# Fitting a nanobody to a plasmid stabilization protein

Exposed hydrophobic side chains are best covered closely, yet the backbone between them needs hydrogen-bond partners once water is displaced. A site on a plasmid stabilization protein from Gammaproteobacteria posed both problems for a nanobody, with leucines and phenylalanines spread over a loop and the end of a helix. The structures here were computed, and every verdict on binding was a prediction drawn from them, not a measurement.

Target sequence: MSLSINILRGAEQDLNDLKKYLLREFSVGAWQNSYQLIKQGLAQISSFPESGSIPPELEHLGFSNYKQIIVGKNRIIYELNNAAIYVHIICDVRRDMPTLLNKRLFLS

Starting nanobody: DVQLQESGGGLVQAGGSLRLSCAASGSTGSIVVRGWWRQAPGKEREFVARITKQGRPYLADSVKGRFTISIDSAENTLALQMNRLKPEDTAVYYCFAYEYRTYWGQGTQVTVSS

The two are predicted to dock like this:
């Protein structure tokens, strides 16, 4: 684990929303499993920050310092900047990405 | 729909400057990212710079410190100020604008002579 990870406010809210959704609609076990996979993904990003891929939705817009990994049914979208990692988004892989990207990256 | 028109290209000596402009027309209120790509003959196109609606620029490493990107929102015009130009900067420069799809201009030629 060579780089620190900074979970931005939007991504913290994403985690809270995921927890609420899974507890309400599924089970404690479903939440615990998803959270464990997300934690493992964050550890992977910390150890191998360059191993993520550029999100397809961002590739042609010049956001090459933004990467993603897939963990279970979720994406983690993060920014690598000056040897620090900023997690912007944690969302279901089926999420409407143009709307979320506009809100989190382009308009904030 | 959005229409984009580049201008300001031309021939300049190495070390010189040019300012490219990209005028946007049509339904431009939802554009959230604007920027520039370039393509030299026989090469793959290369990202140059983009700027968000909030004014947050990002430039490719090859042009950082020499190029500046800006938006004049009163004129709905994207600009690329190119200083200390090098022969390697010779290319067709394309502007783009993004909302939920990407719109492209037709390109403007920049030629930097040694």
């Amino acid at each position: 684990m060579s780089l620190s990870i900074n979970i931005l406010r939007g991504a913290e809210q994403d985690l809270n929303d995921l927890k609420k959704y899974l507890l309400r609609e599924f089970s404690v076990g479903a939440w615990q499993n998803s959270y464990q996979l997300i934690k493992q993904g964050l550890a992977q990003i910390s150890s191998f920050p360059e191993s993520g891929s550029i999100p397809p939705e961002l590739e042609h817009l010049g956001f090459s310092n933004y990467k993603q990994i897939i963990v279970g049914k979720n994406r983690i979208i993060y920014e690598l900047n000056n040897a620090a990692i900023y997690v912007h988004i944690i969302c279901d892989v089926r999420r409407d990405m143009p709307t979320l990207l506009n809100k989190r990256l382009f308009l904030s | 729909d959005v229409q984009l028109q580049e201008s300001g290209g031309g021939l300049v000596q190495a070390g010189g400057s040019l300012r490219l402009s990209c005028a946007a027309s049509g339904s431009t209120g939802s554009i959230v990212v604007r920027g520039w790509w370039r393509q030299a003959p026989g090469k793959e196109r290369e990202f140059v710079a983009r700027i968000t609606k909030q004014g947050r620029p990002y430039l490719a490493d090859s042009v950082k410190g020499r190029f500046t990107i800006s938006i004049d929102s009163a004129e709905n015009t994207l600009a690329l100020q190119m200083n200390r130009l090098k022969p390697e900067d010779t290319a067709v420069y394309y502007c783009f604008a993004y909302e939920y799809r990407t719109y492209w201009g037709q390109g403007t030629q920049v030629t930097v002579s040694s």

Numbering is sequential along each chain and follows no antibody scheme. At the start, the target's His60–Phe63 loop lay against the nanobody's framework and its three binding loops, CDR1, CDR2 and CDR3. Those loops also reached target Asn102, Phe106 and Leu107, near the C-terminus. Each nanobody mutant was compared with the parent, meaning the best design up to that point.

## Arg50Lys

Arg50, in the binder's CDR2, rested against target Gly62 and Phe63. Set against the parent, the Arg50Lys mutant was predicted to be a weaker binder and was dropped. It could not be placed reliably on the target. Lysine kept the positive charge, so arginine's reach or flat guanidinium group may have mattered.

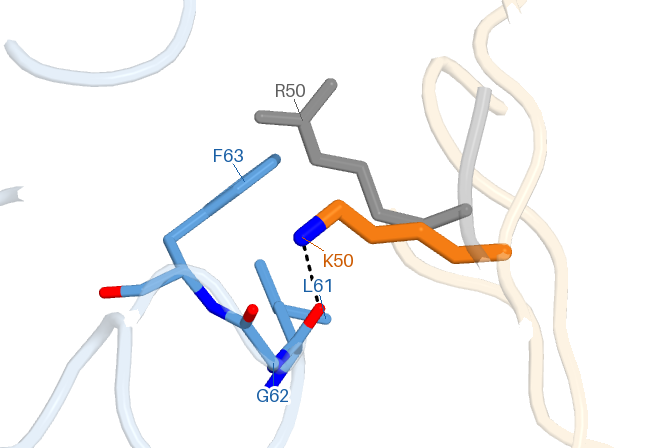
Arg50Lys beside target Leu61, Gly62 and Phe63, with the old side chain gray, the new one orange and target residues blue. In every panel, a dashed line is a polar contact in that particular model; a bond that most other predictions lack is treated as absent in the text.

## Thr52Ser/Tyr58Ile

In CDR2, Thr52 grazed target Phe63 and Phe106, while Tyr58 lay on target Gly62. With Thr52Ser/Tyr58Ile, affinity was expected to decrease, and the parent stayed. No dependable complex emerged. Both side chains became smaller, but neither could be blamed individually.

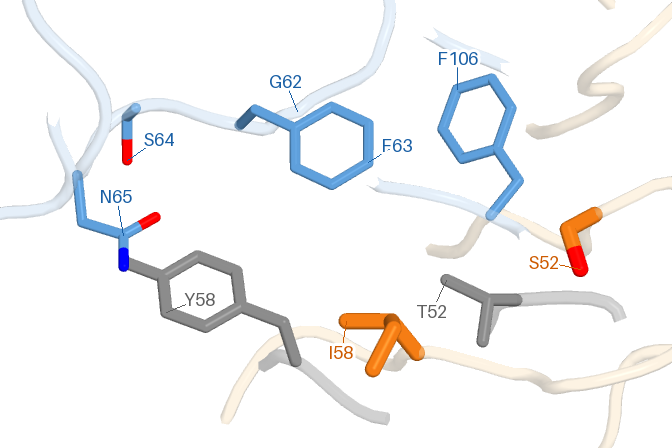
Thr52Ser/Tyr58Ile with target Gly62, Phe63, Asn65 and Phe106.

## Gln54Gly

Gln54 of CDR2 touched target Leu107 and hydrogen-bonded to its backbone. Changing it to glycine made the predicted hold tighter, and this mutant became the parent.

Binder Gly54 and Lys53 both formed main-chain hydrogen bonds with the backbone of target Phe106, and binder Thr52 settled against that residue. Binder Thr102 lost its contacts with target His60. Glycine allows backbone angles that other residues resist, which probably let CDR2 fit the end of the helix.

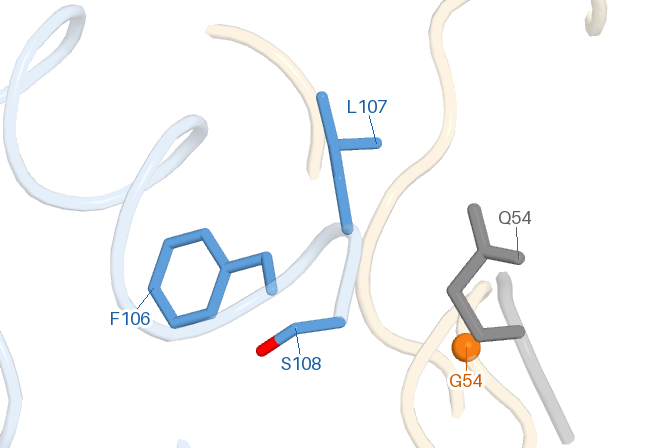
Gln54Gly with target Phe106, Leu107 and Ser108.

## Tyr100Gly

Tyr100, in CDR3, had no lasting contact with the target. Under Tyr100Gly, the interaction was predicted to be favored, and the substitution was kept. Glycine made no steady contact either, but binder Thr102 regained its hydrogen bond to target His60. The benefit may have come indirectly, through the shape of CDR3.

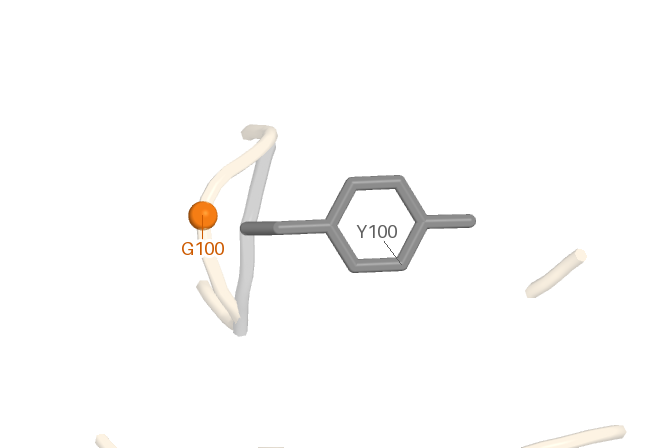
Tyr100Gly, with no target residue near enough to be drawn.

## Tyr58Lys

In this parent, binder Tyr58 hydrogen-bonded to target Ser64 and leaned on target Asn65. Tyr58Lys seemed not to matter for predicted binding and was not adopted. Lysine only brushed target Gly62, suggesting that the tyrosine's contacts were worth little, as is common for hydrogen bonds that water can replace.

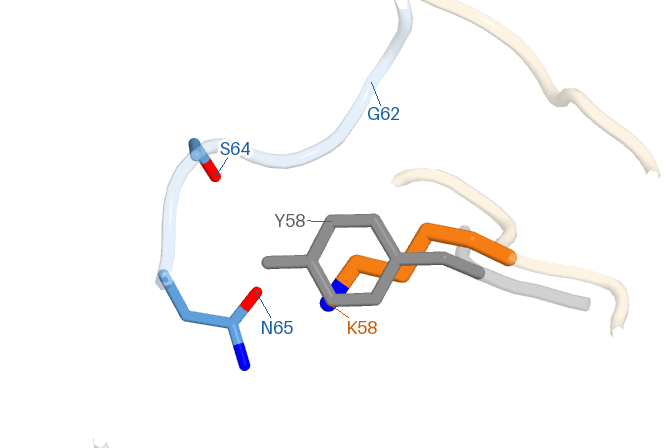
Tyr58Lys with target Gly62, Ser64 and Asn65.

## Val32Tyr/Glu99Ala

Val32 of CDR1 sat against target Phe106 and Leu107, whereas Glu99 of CDR3 had no steady partner on the target. The Val32Tyr/Glu99Ala mutant was a stronger predicted binder than the parent and replaced it.

The tyrosine kept both hydrophobic contacts and extended to target Asn102, while the alanine stayed out of contact. Binder Arg56 also gained a salt bridge to target Glu79. Broader coverage of the helix by the ring was a plausible cause, though removing the glutamate could also have contributed.

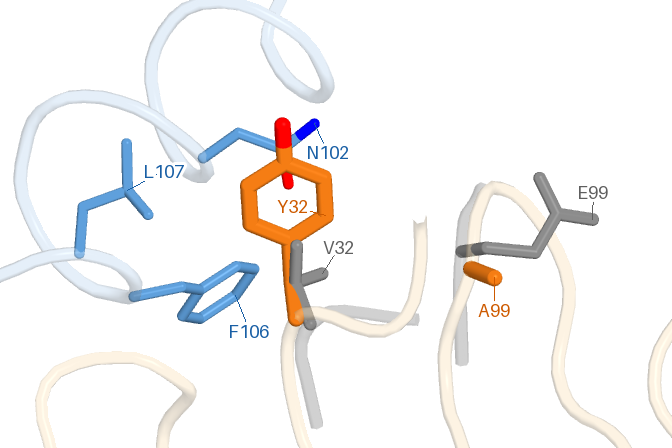
Val32Tyr/Glu99Ala with target Asn102, Phe106 and Leu107.

## Thr52Ser/Phe96Tyr

Binder Thr52 contacted target Phe106, and Phe96 of CDR3 contacted target Leu61. With Thr52Ser/Phe96Tyr, affinity was expected to fall, so neither was kept. Both contacts survived, and the serine and tyrosine added hydrogen bonds to the backbones of target Ser108 and Leu61, respectively. Those bonds may not have repaid the cost of stripping water from hydroxyl groups.

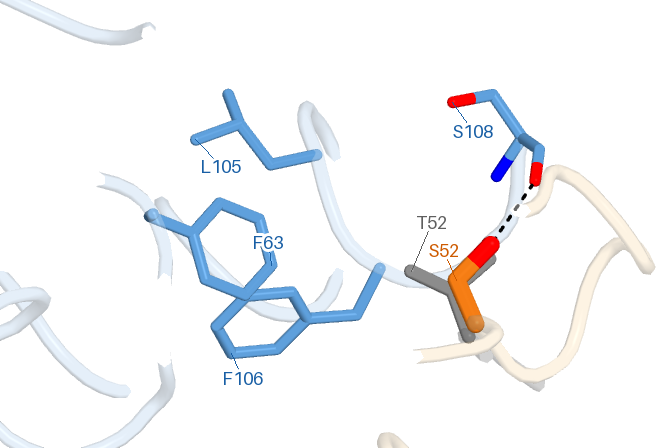
Thr52Ser with target Phe63, Phe106 and Ser108.

## Tyr32Thr/Val33Tyr/Thr52Trp/Arg56Tyr

Binder Tyr32, Val33 and Thr52 all met target Phe106, with the valine also touching target Phe63. Binder Arg56 bonded to target Tyr66 and Glu79. Changing all four made the predicted hold far looser, and the parent stood. No trustworthy arrangement was found. Crowding around the target's phenylalanines and loss of the salt bridge were both possible causes.

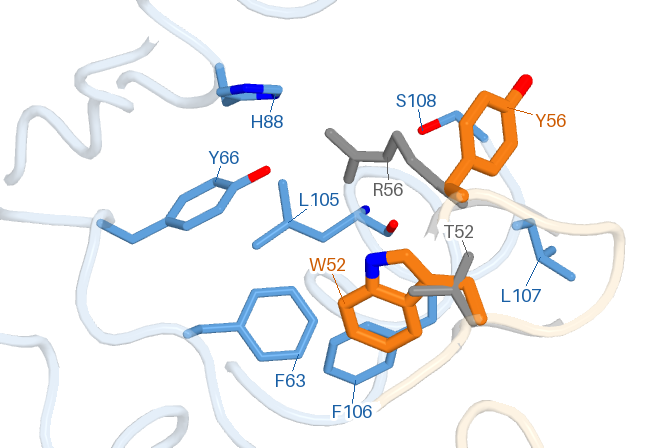
Thr52Trp/Arg56Tyr, laid onto the parent's pose, with target Phe63, Tyr66, Phe106 and Ser108.

## Thr52Leu

Binder Thr52, lying against target Phe106, was next replaced on its own. Under Thr52Leu, the modeled interaction was disfavored, and threonine stayed.

Leucine reached target Phe63, Phe106 and Ser108, and binder Gly55 and Arg56 gained backbone hydrogen bonds to that serine. However, binder Gly54 lost its backbone bond to target Phe106. In this version of the loop, making room for leucine may have cost more than the added contacts returned.

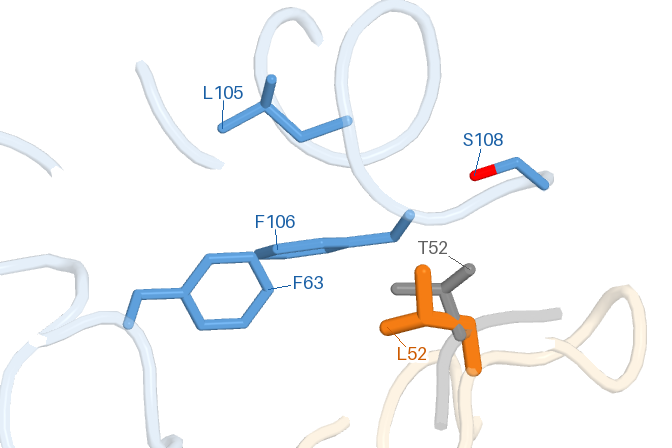
Thr52Leu with target Phe63, Phe106 and Ser108.

## Tyr58Lys on the Tyr32 parent

Binder Tyr58 still rested on target Asn65. Tyr58Lys again appeared to make no difference to predicted binding, and the parent was retained. Lysine skimmed target Gly62, and the salt bridge from binder Arg56 to target Glu79 disappeared, which suggested that this bridge contributed little.

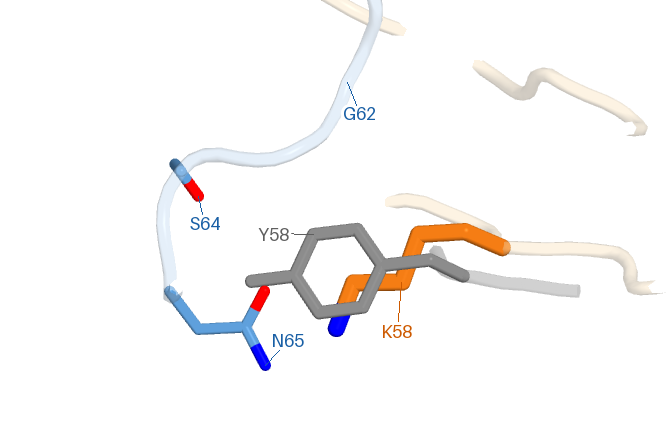
Tyr58Lys alongside target Gly62, Ser64 and Asn65.

## Thr52Asp/Phe96Ile

Binder Thr52 and Phe96 covered target Phe106 and Leu61, respectively. Compared with the parent, Thr52Asp/Phe96Ile was predicted to bind far more weakly and was discarded. Its placement was too uncertain to give contacts. A carboxylate beside hydrophobic rings would probably be costly, and isoleucine might not have filled the space phenylalanine left.

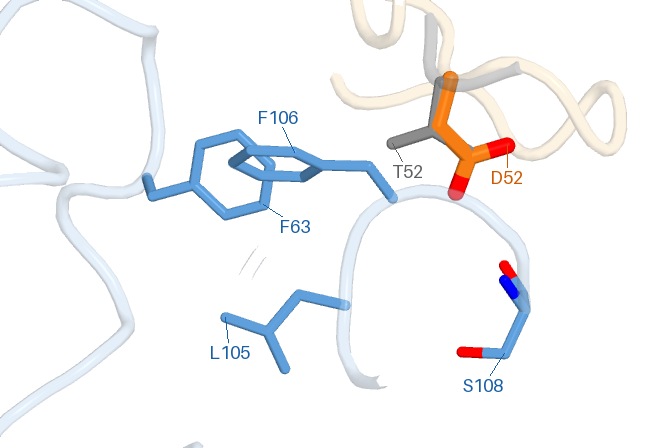
Thr52Asp, laid onto the parent's pose, with target Phe63, Leu105 and Phe106.

## Tyr32Ala/Arg56Ser

Binder Tyr32 spanned target Asn102, Phe106 and Leu107, while binder Arg56 engaged target Tyr66 and Glu79. With Tyr32Ala/Arg56Ser, affinity was expected to decrease, and the pair was rejected. Alanine retained only target Phe106, and serine scarcely reached target Ser108. Since the salt bridge had seemed dispensable, the missing ring was the likelier cause, although it was not tested alone.

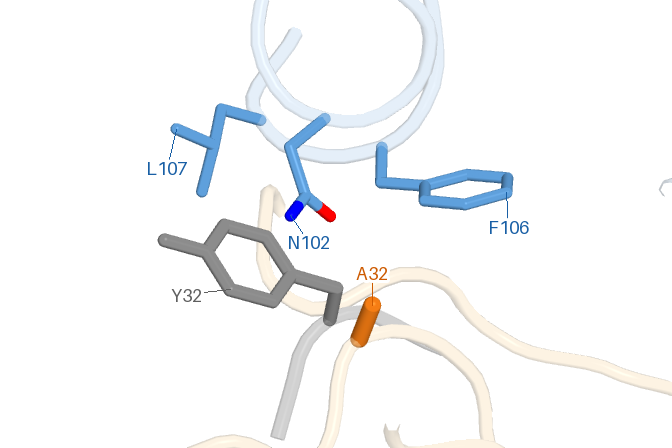
Tyr32Ala with target Asn102, Phe106 and Leu107.

## Gly29Ser/Thr52Leu/Pro57Ile/Tyr58Lys

Gly29 of CDR1 and Pro57 of CDR2 had no stable target contacts, while binder Thr52 touched target Phe106 and binder Tyr58 touched target Asn65. Together, the four substitutions tightened the predicted hold, and all passed into the new parent.

Leucine contacted target Phe63 and Phe106, lysine grazed target Gly62, and serine and isoleucine made no lasting contact. Binder Gly55 and Arg56 gained backbone bonds to target Ser108, and binder Arg50 bonded to the backbone of target Leu61. The salt bridge was lost, as were the contacts of binder Val33 with target Phe63 and binder Arg50 with target Gly62.

Unlike Thr52Leu alone, this combination preserved the backbone bond of binder Gly54. Removing the rigid proline perhaps let CDR2 accommodate leucine, but no mutant isolated that effect.

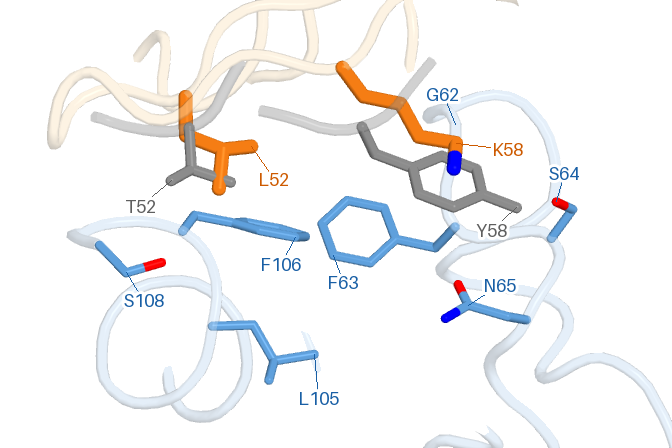
Thr52Leu/Tyr58Lys with target Gly62, Phe63, Asn65 and Phe106.

## Tyr32Gln/Leu52Trp

Binder Tyr32 lay along target Asn102, Phe106 and Leu107, and binder Leu52 bridged target Phe63 and Phe106. Under Tyr32Gln/Leu52Trp, the interaction was predicted to be strongly disfavored, leaving the parent in place. The complex could not be modeled with confidence. Tryptophan may have been too bulky, and glutamine a poor substitute for an aromatic face.

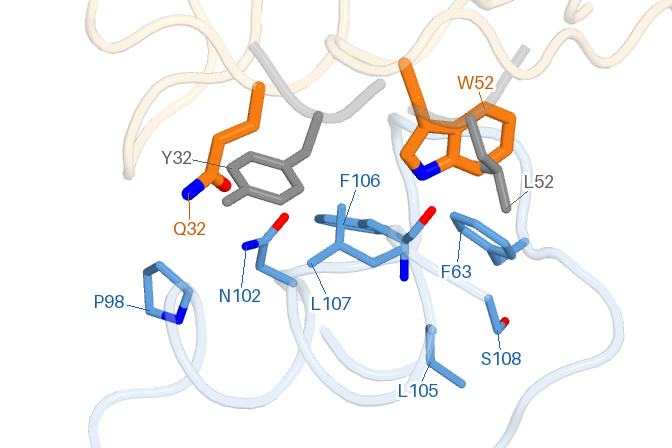
Tyr32Gln/Leu52Trp with target Phe63, Asn102, Phe106 and Leu107.

## Tyr98Trp/Thr102Val

In CDR3, Tyr98 pressed on target Leu61 and Phe106, while binder Thr102 only just reached that leucine. Tyr98Trp/Thr102Val seemed to help predicted binding, and both were carried forward.

Tryptophan kept the tyrosine's partners and added target Pro98 and Leu101, whereas valine lightly touched target His60 and Leu61. The larger indole probably covered more hydrophobic surface between the target's loop and helix, though a contribution from valine could not be excluded.

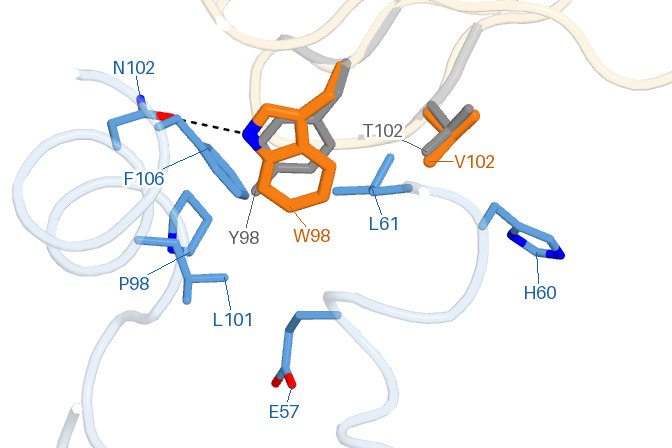
Tyr98Trp/Thr102Val with target His60, Leu61, Pro98, Leu101 and Phe106.

## Tyr32Thr/Lys53His/Gly54His/Arg56Lys

Binder Tyr32 covered the target helix, binder Lys53 and Gly54 bonded to the backbone of target Phe106, and binder Arg56 rested on target Ser108. Against the parent, the fourfold mutant was a far weaker predicted binder and was set aside.

Threonine kept the tyrosine's partners and hydrogen-bonded to target Asn102, but the new lysine made no steady contact. Both histidines touched target Leu107, and both backbone bonds to target Phe106 were gone. That loss was a plausible cause, consistent with the earlier gain from Gln54Gly.

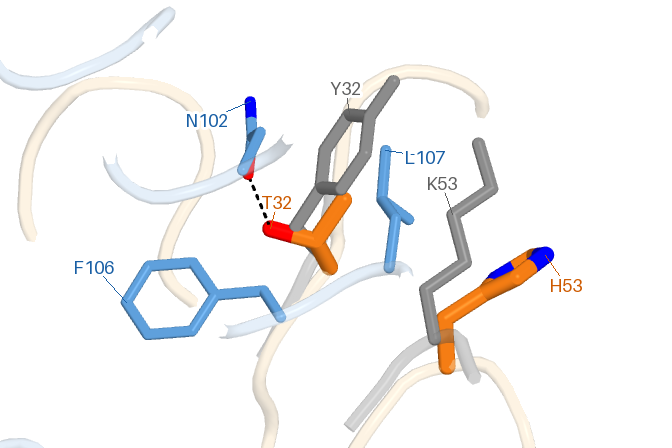
Tyr32Thr/Lys53His with target Asn102, Phe106 and Leu107.

## Trp98Asn

Binder Trp98 lay against target Leu61, Pro98, Leu101 and Phe106. With Trp98Asn, affinity was expected to drop sharply, so tryptophan stayed. No reliable structure resulted, but a small polar amide was unlikely to replace a broad ring among these nonpolar residues.

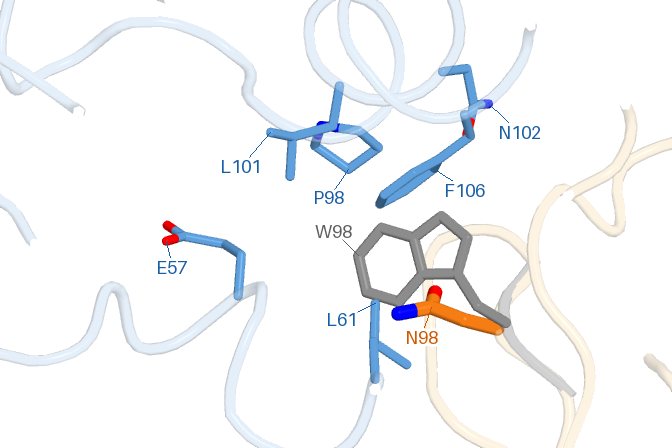
Trp98Asn, laid onto the parent's pose, with target Leu61, Pro98, Leu101 and Phe106.

## Leu52Phe

Binder Leu52 touched target Phe63 and Phe106. Changing it to phenylalanine left the computed hold much looser, and leucine was retained. The ring reached the same partners, but binder Lys53 lost its backbone bond to target Phe106 and its contact with target Leu107. Binder Val33 also parted from target Leu61. The extra bulk probably displaced its neighbors, outweighing a new bond from binder Arg50 to the backbone of target Gly62.

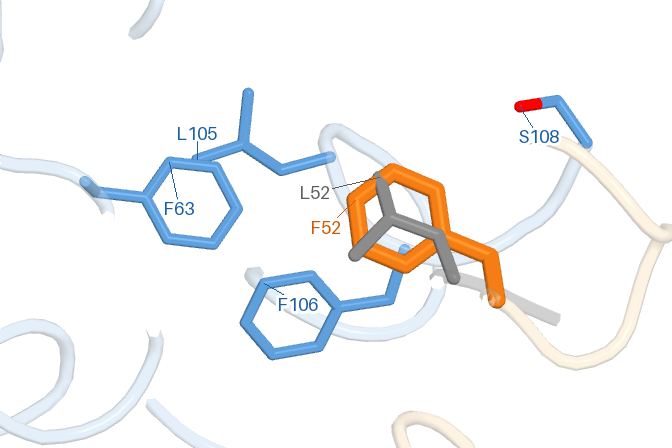
Leu52Phe with target Phe63, Leu105 and Phe106.

## Val33Trp

Val33 of CDR1 was in contact with target Leu61 and Phe106. Under Val33Trp, the predicted interaction was heavily disfavored, and the parent stood. The mutant had no convincing placement. A space suited to valine probably could not take a large ring, in keeping with the earlier mutant containing Val33Tyr.

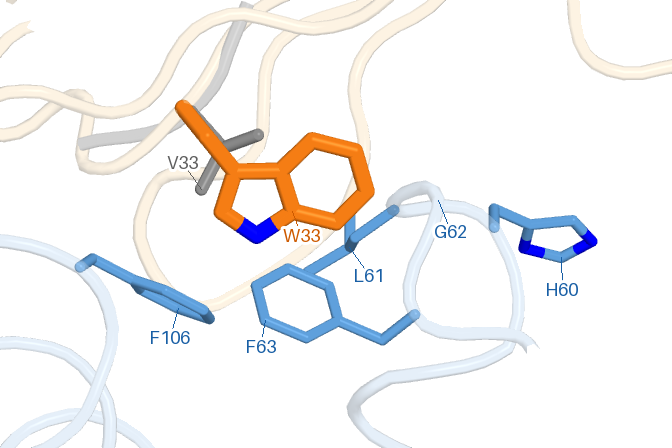
Val33Trp, laid onto the parent's pose, with target Leu61, Phe63 and Phe106.

## The resulting nanobody

The best design carried Gly29Ser/Val32Tyr/Thr52Leu/Gln54Gly/Pro57Ile/Tyr58Lys/Tyr98Trp/Glu99Ala/Tyr100Gly/Thr102Val. It was predicted to bind far better than the starting nanobody, and its interface was modeled with confidence.

Final sequence: DVQLQESGGGLVQAGGSLRLSCAASGSTSSIYVRGWWRQAPGKEREFVARILKGGRIKLADSVKGRFTISIDSAENTLALQMNRLKPEDTAVYYCFAWAGRVYWGQGTQVTVSS

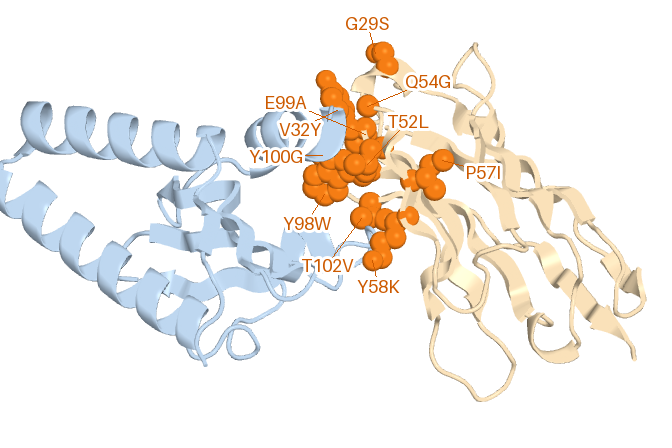
The whole final complex, with the target pale blue, the binder pale orange and side chains that differ from the start as orange spheres.

## What this target wants from a binder

The predictions favored hydrophobic side chains of well-matched size around target Leu61, Phe63 and Phe106. On the binder, that meant broad aromatics at 32 and 98, a compact valine at 33, and phenylalanine retained at 96. Leucine at 52 was favored only alongside its accompanying substitutions.

They also favored hydrogen bonds to the target's backbone, especially from the main chain of binder Lys53 and Gly54, along with arginine at binder position 50 and glycine at 100, outside the contact surface. Framework Trp37, Phe47 and Trp104 met the target's loop but were never varied, and binder position 58 accepted either tyrosine or lysine.

The predictions argued against aromatic bulk at binder positions 33 and 52, a small polar residue at 98 and, less certainly, a charge at 52. Added contacts did not rescue any mutant that gave up a CDR2 backbone bond to target Phe106.